Tuning a nanobody against a Gfo/Idh/MocA family protein

The starting design is a nanobody that uses all three CDR loops and part of its framework to sit against a Gfo/Idh/MocA family protein from the Terrabacteria group. Every structure and outcome here is a computed prediction, plausible but untested by experiment.

Target sequence: MKYALIGCGRIAVNHIKAVVENNIDMVAACDIKLEKIDQLVEKTKYNKDFKKYSDYKKMIDENLDLDFVSIATESGIHAEIALYCIENGINVIIEKPMAMSMEDANKIINLSKEKM

Starting nanobody: QVQLQESGGGLVQAGGSLRLSCAASGTGFRILRMGWYRQAPGKEREFVATIRDEGRTPYADSVKGRFTISRDNAKNTVYLQMNSLKPEDTAVYYCAVKVIGLEVPFTISAYWGQGTQVTVSS

Backbone model:
């Protein structure tokens, strides 16, 4: 399963924890401010290689084999990002702050493996 | 299942042109996206170009203006016209497709070709 993260602010820490605990292959991460990605890596001590993007459309365009993304932005652009992902055959996880758990992420991953 | 057959690679002098082809065969699916990636020795596989039925046809910055991606929907074939080739374009080129199955549960899957070598001599 190949995954990407859109939004690398404070909320994204929980997404990285889920990635590590489930041995998810995070191939890319995106934030309009590239320094947020580096800060997230340092804060979480994430130690695997991935591609960094400042444009989520470019990230999705360049990674045809992405299976799913999670959207950890705080803005109202979640629907726009989600629609673009769906149009490109990518499953989407939209997290609300502090509410999303590893169990919920695992459910979406398992549904993606079994269904469209 | 989807089967991919790539062709068109080879040896060419710098400044030359090549046209890669990749035909997708099989039944029970619809193609959502097709694309080209490349991998030079000792490097990670990198994006070259993708194409959808409609919408954007994005290219890597390093190939914009020199490479053109196109598709023939009747043949389920994607092409990469590579002009003004440089030694830095030397790599194994991989075709990739993303498909949706036409029967429940309508699974989305990605398939990769075996690769075709492109070598650009100076």
């Amino acid at each position: 399963m190949k995954y990407a993260l859109i939004g690398c602010g404070r909320i994204a820490v929980n997404h990285i924890k889920a990635v590590v605990e489930n041995n998810i292959d995070m191939v890319a991460a995106c934030d309009i401010k590239l320094e947020k990605i580096d800060q997230l890596v340092e804060k979480t001590k994430y130690n695997k290689d991935f591609k960094k993007y400042s444009d989520y459309k470019k990230m999705i365009d360049e990674n045809l084999d992405l299976d799913f993304v999670s959207i950890a932005t705080e803005s109202g652009i979640h629907a726009e990002i989600a629609l673009y992902c769906i149009e490109n055959g990518i499953n989407v996880i939209i997290e609300k702050p502090m509410a999303m758990s590893m169990e919920d992420a695992n459910k979406i991953i398992n549904l993606s493996k079994e269904k469209m | 299942q989807v089967q991919l057959q790539e062709s068109g690679g080879g040896l060419v002098q710098a400044g030359g042109s090549l046209r890669l082809s990749c035909a997708a065969s099989g039944t029970g699916f619809r193609i959502l996206r097709m694309g080209w990636y490349r991998q030079a020795p000792g490097k990670e596989r990198e994006f070259v170009a993708t194409i959808r039925d409609e919408g954007r046809t994005p290219y890597a910055d390093s190939v914009k203006g020199r490479f053109t991606i196109s598709r023939d929907n009747a043949k389920n074939t994607v092409y990469l016209q590579m002009n003004s080739l440089k030694p830095e374009d030397t790599a194994v080129y991989y075709c990739a497709v993303k498909v949706i199955g036409l029967e429940v549960p309508f699974t989305i899957s990605a398939y990769w070709g075996q690769g075709t070598q492109v070598t650009v001599s100076s």

Numbering is sequential along each chain, with no antibody scheme. Target residues are labelled as such, and all others are the nanobody's.

The site includes two helix ends and the loops that follow them. R33 in CDR1, K98 in CDR3 and framework Y37 hydrogen-bond to exposed target backbone, and all three touch target L64. CDR2 meets target D61 and N88, while CDR3 extends over target G89 and M116. Each variant is compared with the baseline, the best design so far.

1. K98R/P105D changes two CDR3 residues. K98 hydrogen-bonds to the backbone of target L64, L66 and G89, while P105 only grazes target M116. The sequence containing both mutations is predicted to bind more loosely. R98 keeps those bonds and adds a salt bridge to target D67, but no longer packs against target G89, and D105 makes no lasting contact. Arginine's broad tip may fit this spot less neatly.

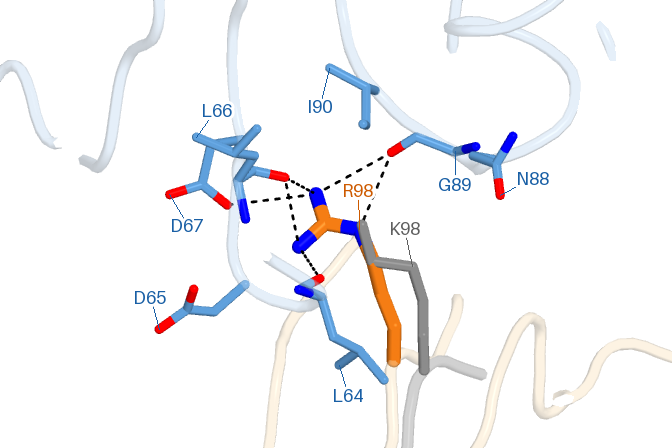
K98R beside target L64, L66, D67 and G89, with the old side chain gray, the new one orange and target residues blue. Throughout, dashed lines are the polar contacts of just the one model drawn; the text counts only contacts that most of the models share.

2. K98R alone tests the lysine that bridges target L64, L66 and G89. Were the nanobody to take it on, the expected result would be weaker binding. The complex has no reliable pose, so contacts cannot explain this, but positive charge alone is apparently not enough.

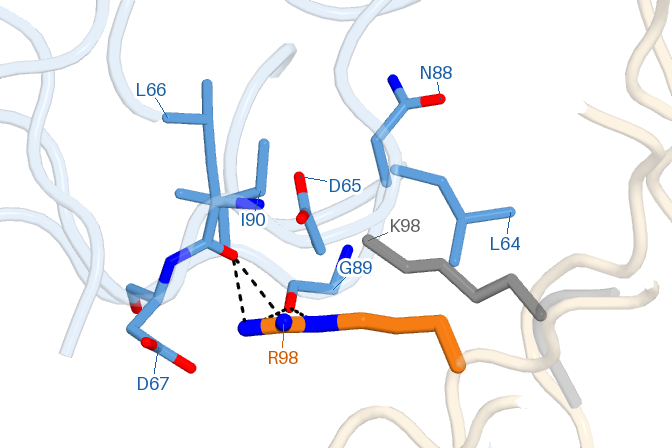
K98R near target L64, L66 and G89.

3. I100R/P105D replaces two CDR3 residues near target M116, which I100 rests against and P105 brushes. Swapped into the baseline, the pair boosts predicted binding. R100 keeps the packing and adds a hydrogen bond to that methionine's backbone, while D105 stays out of contact. The new bond is a plausible cause, though neither mutation is isolated. Both are carried forward.

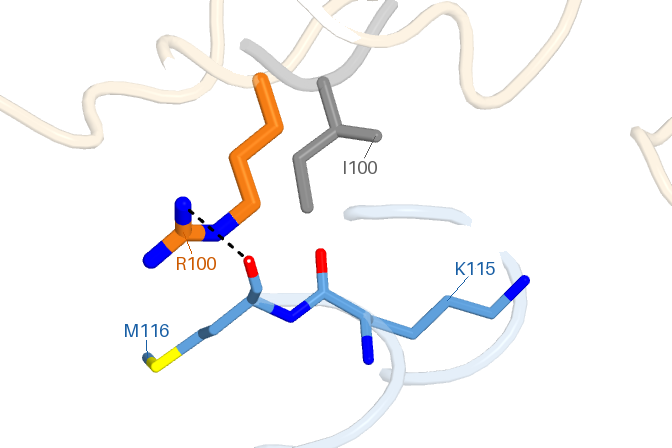
I100R next to target K115 and M116.

4. R33N/P58S alters R33, which bonds to the backbone of target I60 and D61 and lies against target L64 and N88, along with CDR2's P58, which rests on target D61. Against the baseline, this is predicted to leave a poorer binder. The pose shifts, N33 keeps only target L64, and S58 hydrogen-bonds to target E62. Asparagine is probably too short to reach the backbone that arginine holds.

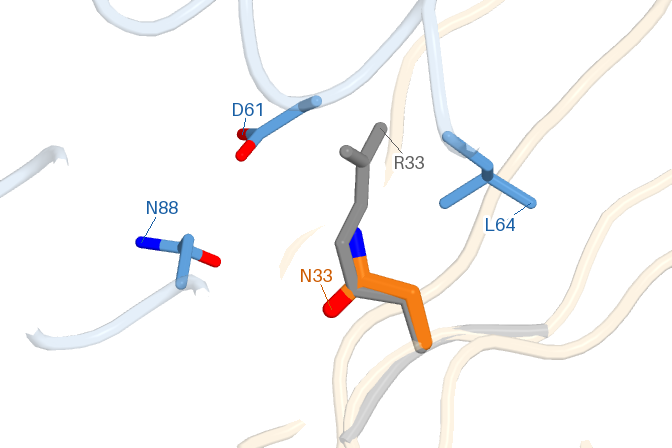
R33N with target D61, L64 and N88, the old binder superimposed on the new pose.

5. T50I/R52M changes CDR2, where T50 skims target D61 and L64, and R52 now forms a salt bridge with target E87. The result is likely a poorer binder than the baseline. I50 packs against target L64 and M52 against target D61, but the bridge is gone, and R33 and K98 each lose a backbone bond. The added hydrophobic contact seems not to repay those losses.

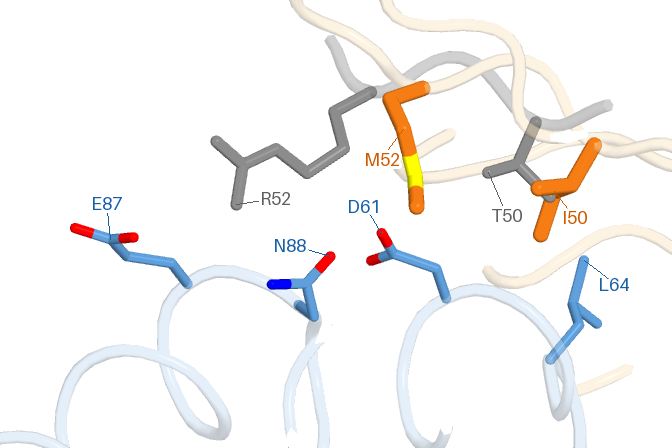
T50I and R52M among target D61, L64, E87 and N88.

6. R52I replaces the partner of target E87 on its own. The sequence containing it is modelled to bind less tightly. I52 makes only glancing contact with target D61 and N88, which suggests that this acidic, polar patch suits a long, positive side chain.

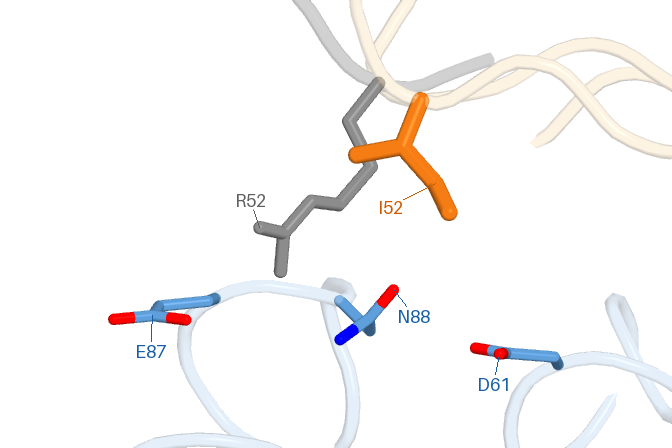
R52I facing target D61, E87 and N88.

7. R33A/R56I swaps two arginines: R33, bonded to the backbone of target I60 and D61, and CDR2's R56, which pairs with target D61 and contacts target Y84. Adopting both would bring a large predicted loss of binding. A33 scarcely reaches target L64, I56 has no steady partner, and R52 loses its salt bridge. Removing two positive hydrogen-bond donors from an acidic surface probably explains it, though their shares are unknown.

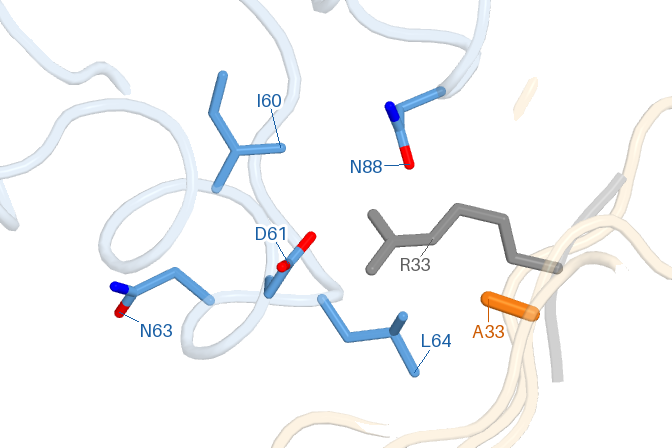
R33A near target I60, D61, L64 and N88.

8. R33P/R52S replaces the arginines that hold the backbone of target I60 and D61 and the side chain of target E87. Swapped into the baseline, it severely impairs predicted binding. P33 still touches target L64 and N88, but proline cannot donate hydrogen bonds, and S52 loses contact. The pose moves and Y37 releases the backbone of target E62, so these arginines may also help position the framework.

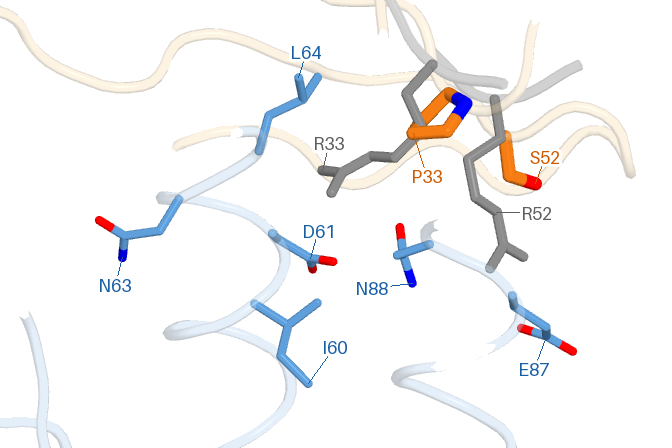
R33P and R52S with target I60, D61, L64, E87 and N88.

9. K98E reverses the charge of the residue bonded to the backbone of target L64, L66 and G89. This is predicted to leave a far poorer binder than the baseline. No trustworthy pose emerges, but chemistry suggests a reason: backbone carbonyl oxygens welcome lysine's ammonium group, whereas glutamate would repel them and offer no donor.

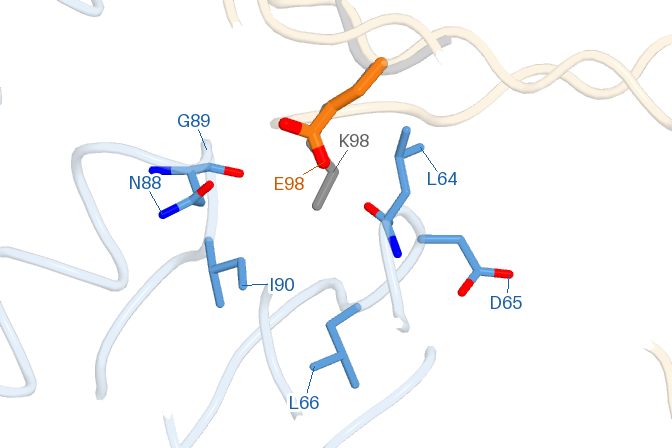
K98E near target L64, L66 and G89, the variant superimposed on the earlier design's pose.

10. R56V/A96I changes R56, the partner of target D61 and Y84, and CDR3's A96, which sits against target L64. It is likely a weaker binder than the baseline. V56 loses contact, while I96 touches target L64 and D65. R33 and R52 rearrange into salt bridges with target D61, and Y37 comes off target L64. Both the missing arginine and crowding at position 96 could contribute.

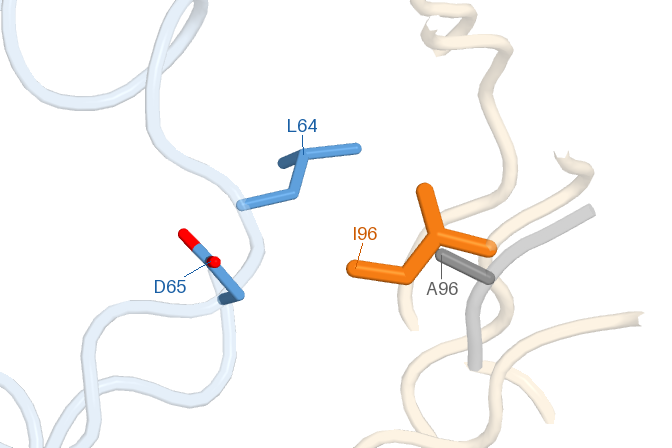
A96I against target L64 and D65.

11. P58E replaces the proline resting on target D61. The sequence containing it is predicted to bind far more loosely. E58 still touches that aspartate, putting two negative charges together, and R56 loses its hydrogen bond to target Y84. Repulsion is the likely cause.

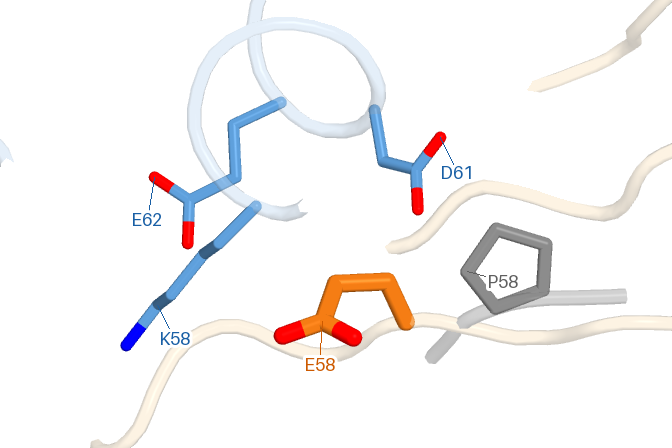
P58E beside target K58, D61 and E62.

12. R100K/I108V makes two conservative CDR3 changes, where R100 bonds to the backbone of target M116 and I108 lies against target G89. Were the nanobody to take on both, the computed result would be improved binding. V108 keeps its contact, while K100 has no steady one in this model, so the contacts do not explain the gain. Both mutations join the baseline.

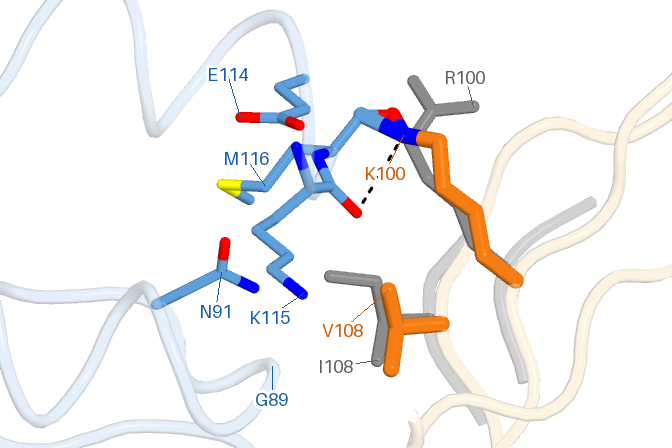
R100K and I108V with target G89, K115 and M116.

13. E54N changes a CDR2 residue with no lasting target contact. Swapped into the baseline, it strengthens predicted binding. N54 makes no steady contact either, but R52 now packs against target E87 and N88, and V108 reaches target M116. Removing a negative charge near an acidic surface may help indirectly. E54N is carried forward.

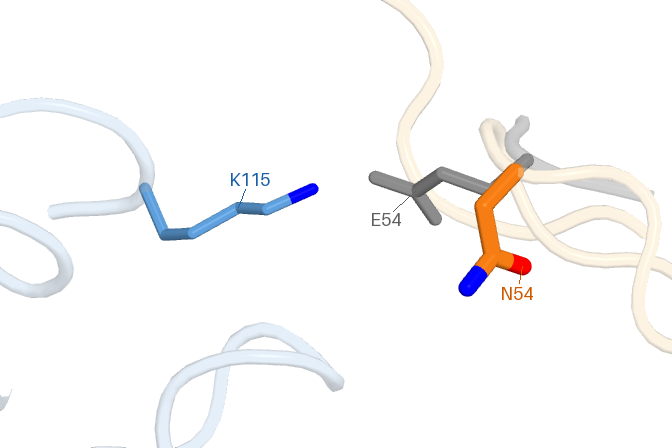
E54N near target K115.

14. A96Y puts an aromatic ring where alanine meets target L64. Against the baseline, it is predicted to make a much poorer binder. Y96 bonds to the backbone of target L64 and touches target D65, but R33 loses its bond to target D61, and Y37 stops packing on target E62. The ring probably crowds its neighbours out of place, as isoleucine may have done.

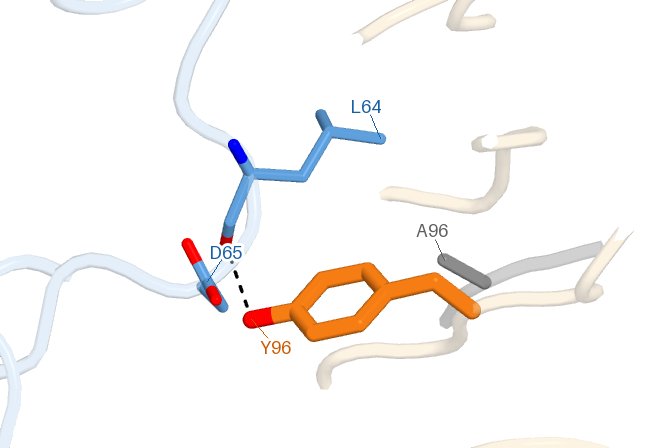
A96Y against target L64 and D65.

15. R52H/A110K changes R52, which contacts target E87 and N88, and CDR3's A110, which rests on target D65. This is likely a far weaker binder than the baseline. H52 bonds to target N88, and K110 gains a backbone bond to target D65 and a salt bridge to target D67. However, the bridge to target E87 disappears, K98 leaves target G89, and CDR1's R30 loses a backbone bond to target E114. The new contacts apparently cannot replace the old.

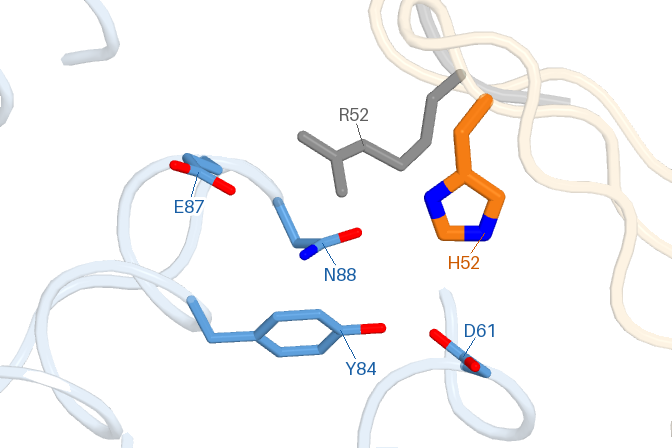
R52H with target D61, Y84, E87 and N88.

16. L32E/R33K changes CDR1, where L32 brushes target G89 and K115, and R33 hydrogen-bonds to target I60, D61 and N88. The sequence containing both is expected to bind much more loosely. E32 makes no stable contact, and K33 bonds to the backbone of target N88 instead of target I60 and D61. Lysine may be unable to span the site as arginine does, though the added acid could also hurt.

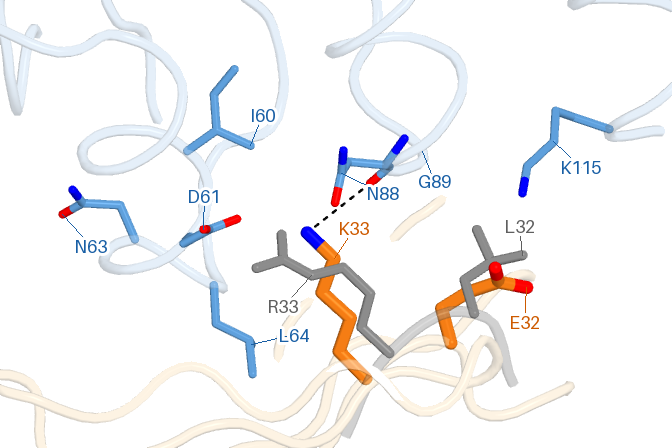
L32E and R33K among target I60, D61, N88, G89 and K115.

17. R33L/V97N replaces the same backbone-binding arginine and CDR3's V97, which lightly touches target L64. Adopting the pair would cause a large predicted drop in binding. L33 only packs against target N88, N97 has no steady contact, and R52 loses its bridge to target E87. Leucine's inability to hydrogen-bond is a likely contributor.

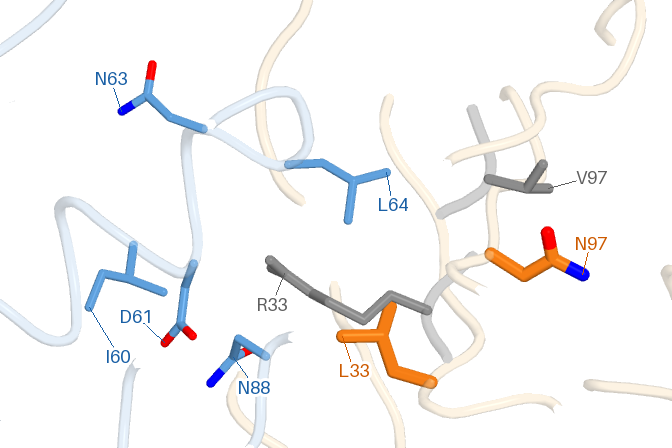
R33L and V97N with target I60, D61, L64 and N88.

18. L32Y/P58E changes the leucine skimming target G89 and K115 and the proline on target D61. Swapped into the baseline, it sharply reduces predicted binding. There is no dependable pose to inspect. P58E was already very costly alone, so little can be concluded about tyrosine.

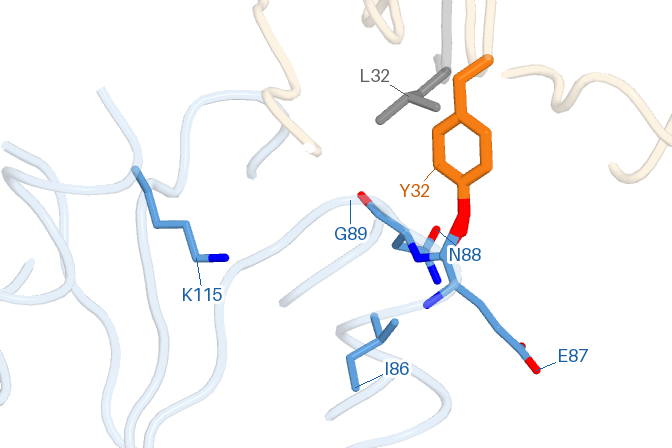
L32Y near target N88, G89 and K115.

19. V97I/K100I alters V97, which grazes target L64, and K100, which in the current baseline bonds to the backbone of target M116. This is predicted to leave a far poorer binder. I97 still only grazes, I100 packs against target M116 without the bond, and R30 releases target E114. Together with variant 3, this suggests a preference for a positive donor at position 100, though V97I may share the blame.

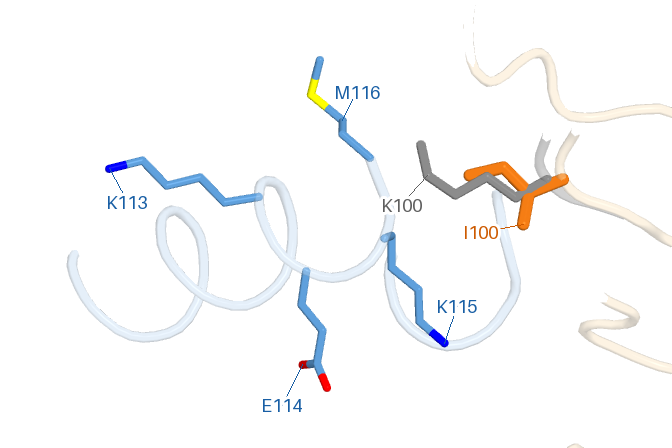
K100I beside target E114, K115 and M116.

The best design is variant 13, which differs from the start by E54N/I100K/P105D/I108V. It is predicted to bind far better than the starting nanobody, and its interface is modelled with confidence.

Final nanobody: QVQLQESGGGLVQAGGSLRLSCAASGTGFRILRMGWYRQAPGKEREFVATIRDNGRTPYADSVKGRFTISRDNAKNTVYLQMNSLKPEDTAVYYCAVKVKGLEVDFTVSAYWGQGTQVTVSS

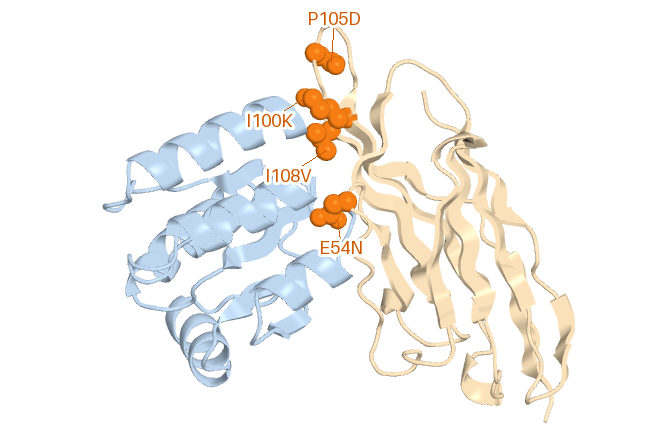
The final complex, with the target pale blue, the nanobody pale orange and side chains that differ from the start as orange spheres.

For this target, the predictions favor long, positive side chains that reach exposed backbone and acidic residues. Lysine suits position 98, between target L64, L66 and G89, where even arginine does worse. Arginine suits position 52, by target E87. It also appears preferred at 33, on the backbone of target I60 and D61, and at 56, by target D61 and Y84, although those two were only changed alongside other mutations. Position 100 seems to want lysine or arginine near target M116.

Around these anchors, the predictions favor compact side chains: alanine at 96 against target L64, proline at 58 against target D61, and valine at 108, in combination with K100. Neutral asparagine is preferred to glutamate at 54. Framework Y37, F47 and W112 also contact the target but were never varied. The models argue against acids at 58 and 98, bulk at 96, and gaining new contacts at the expense of the existing backbone hydrogen bonds.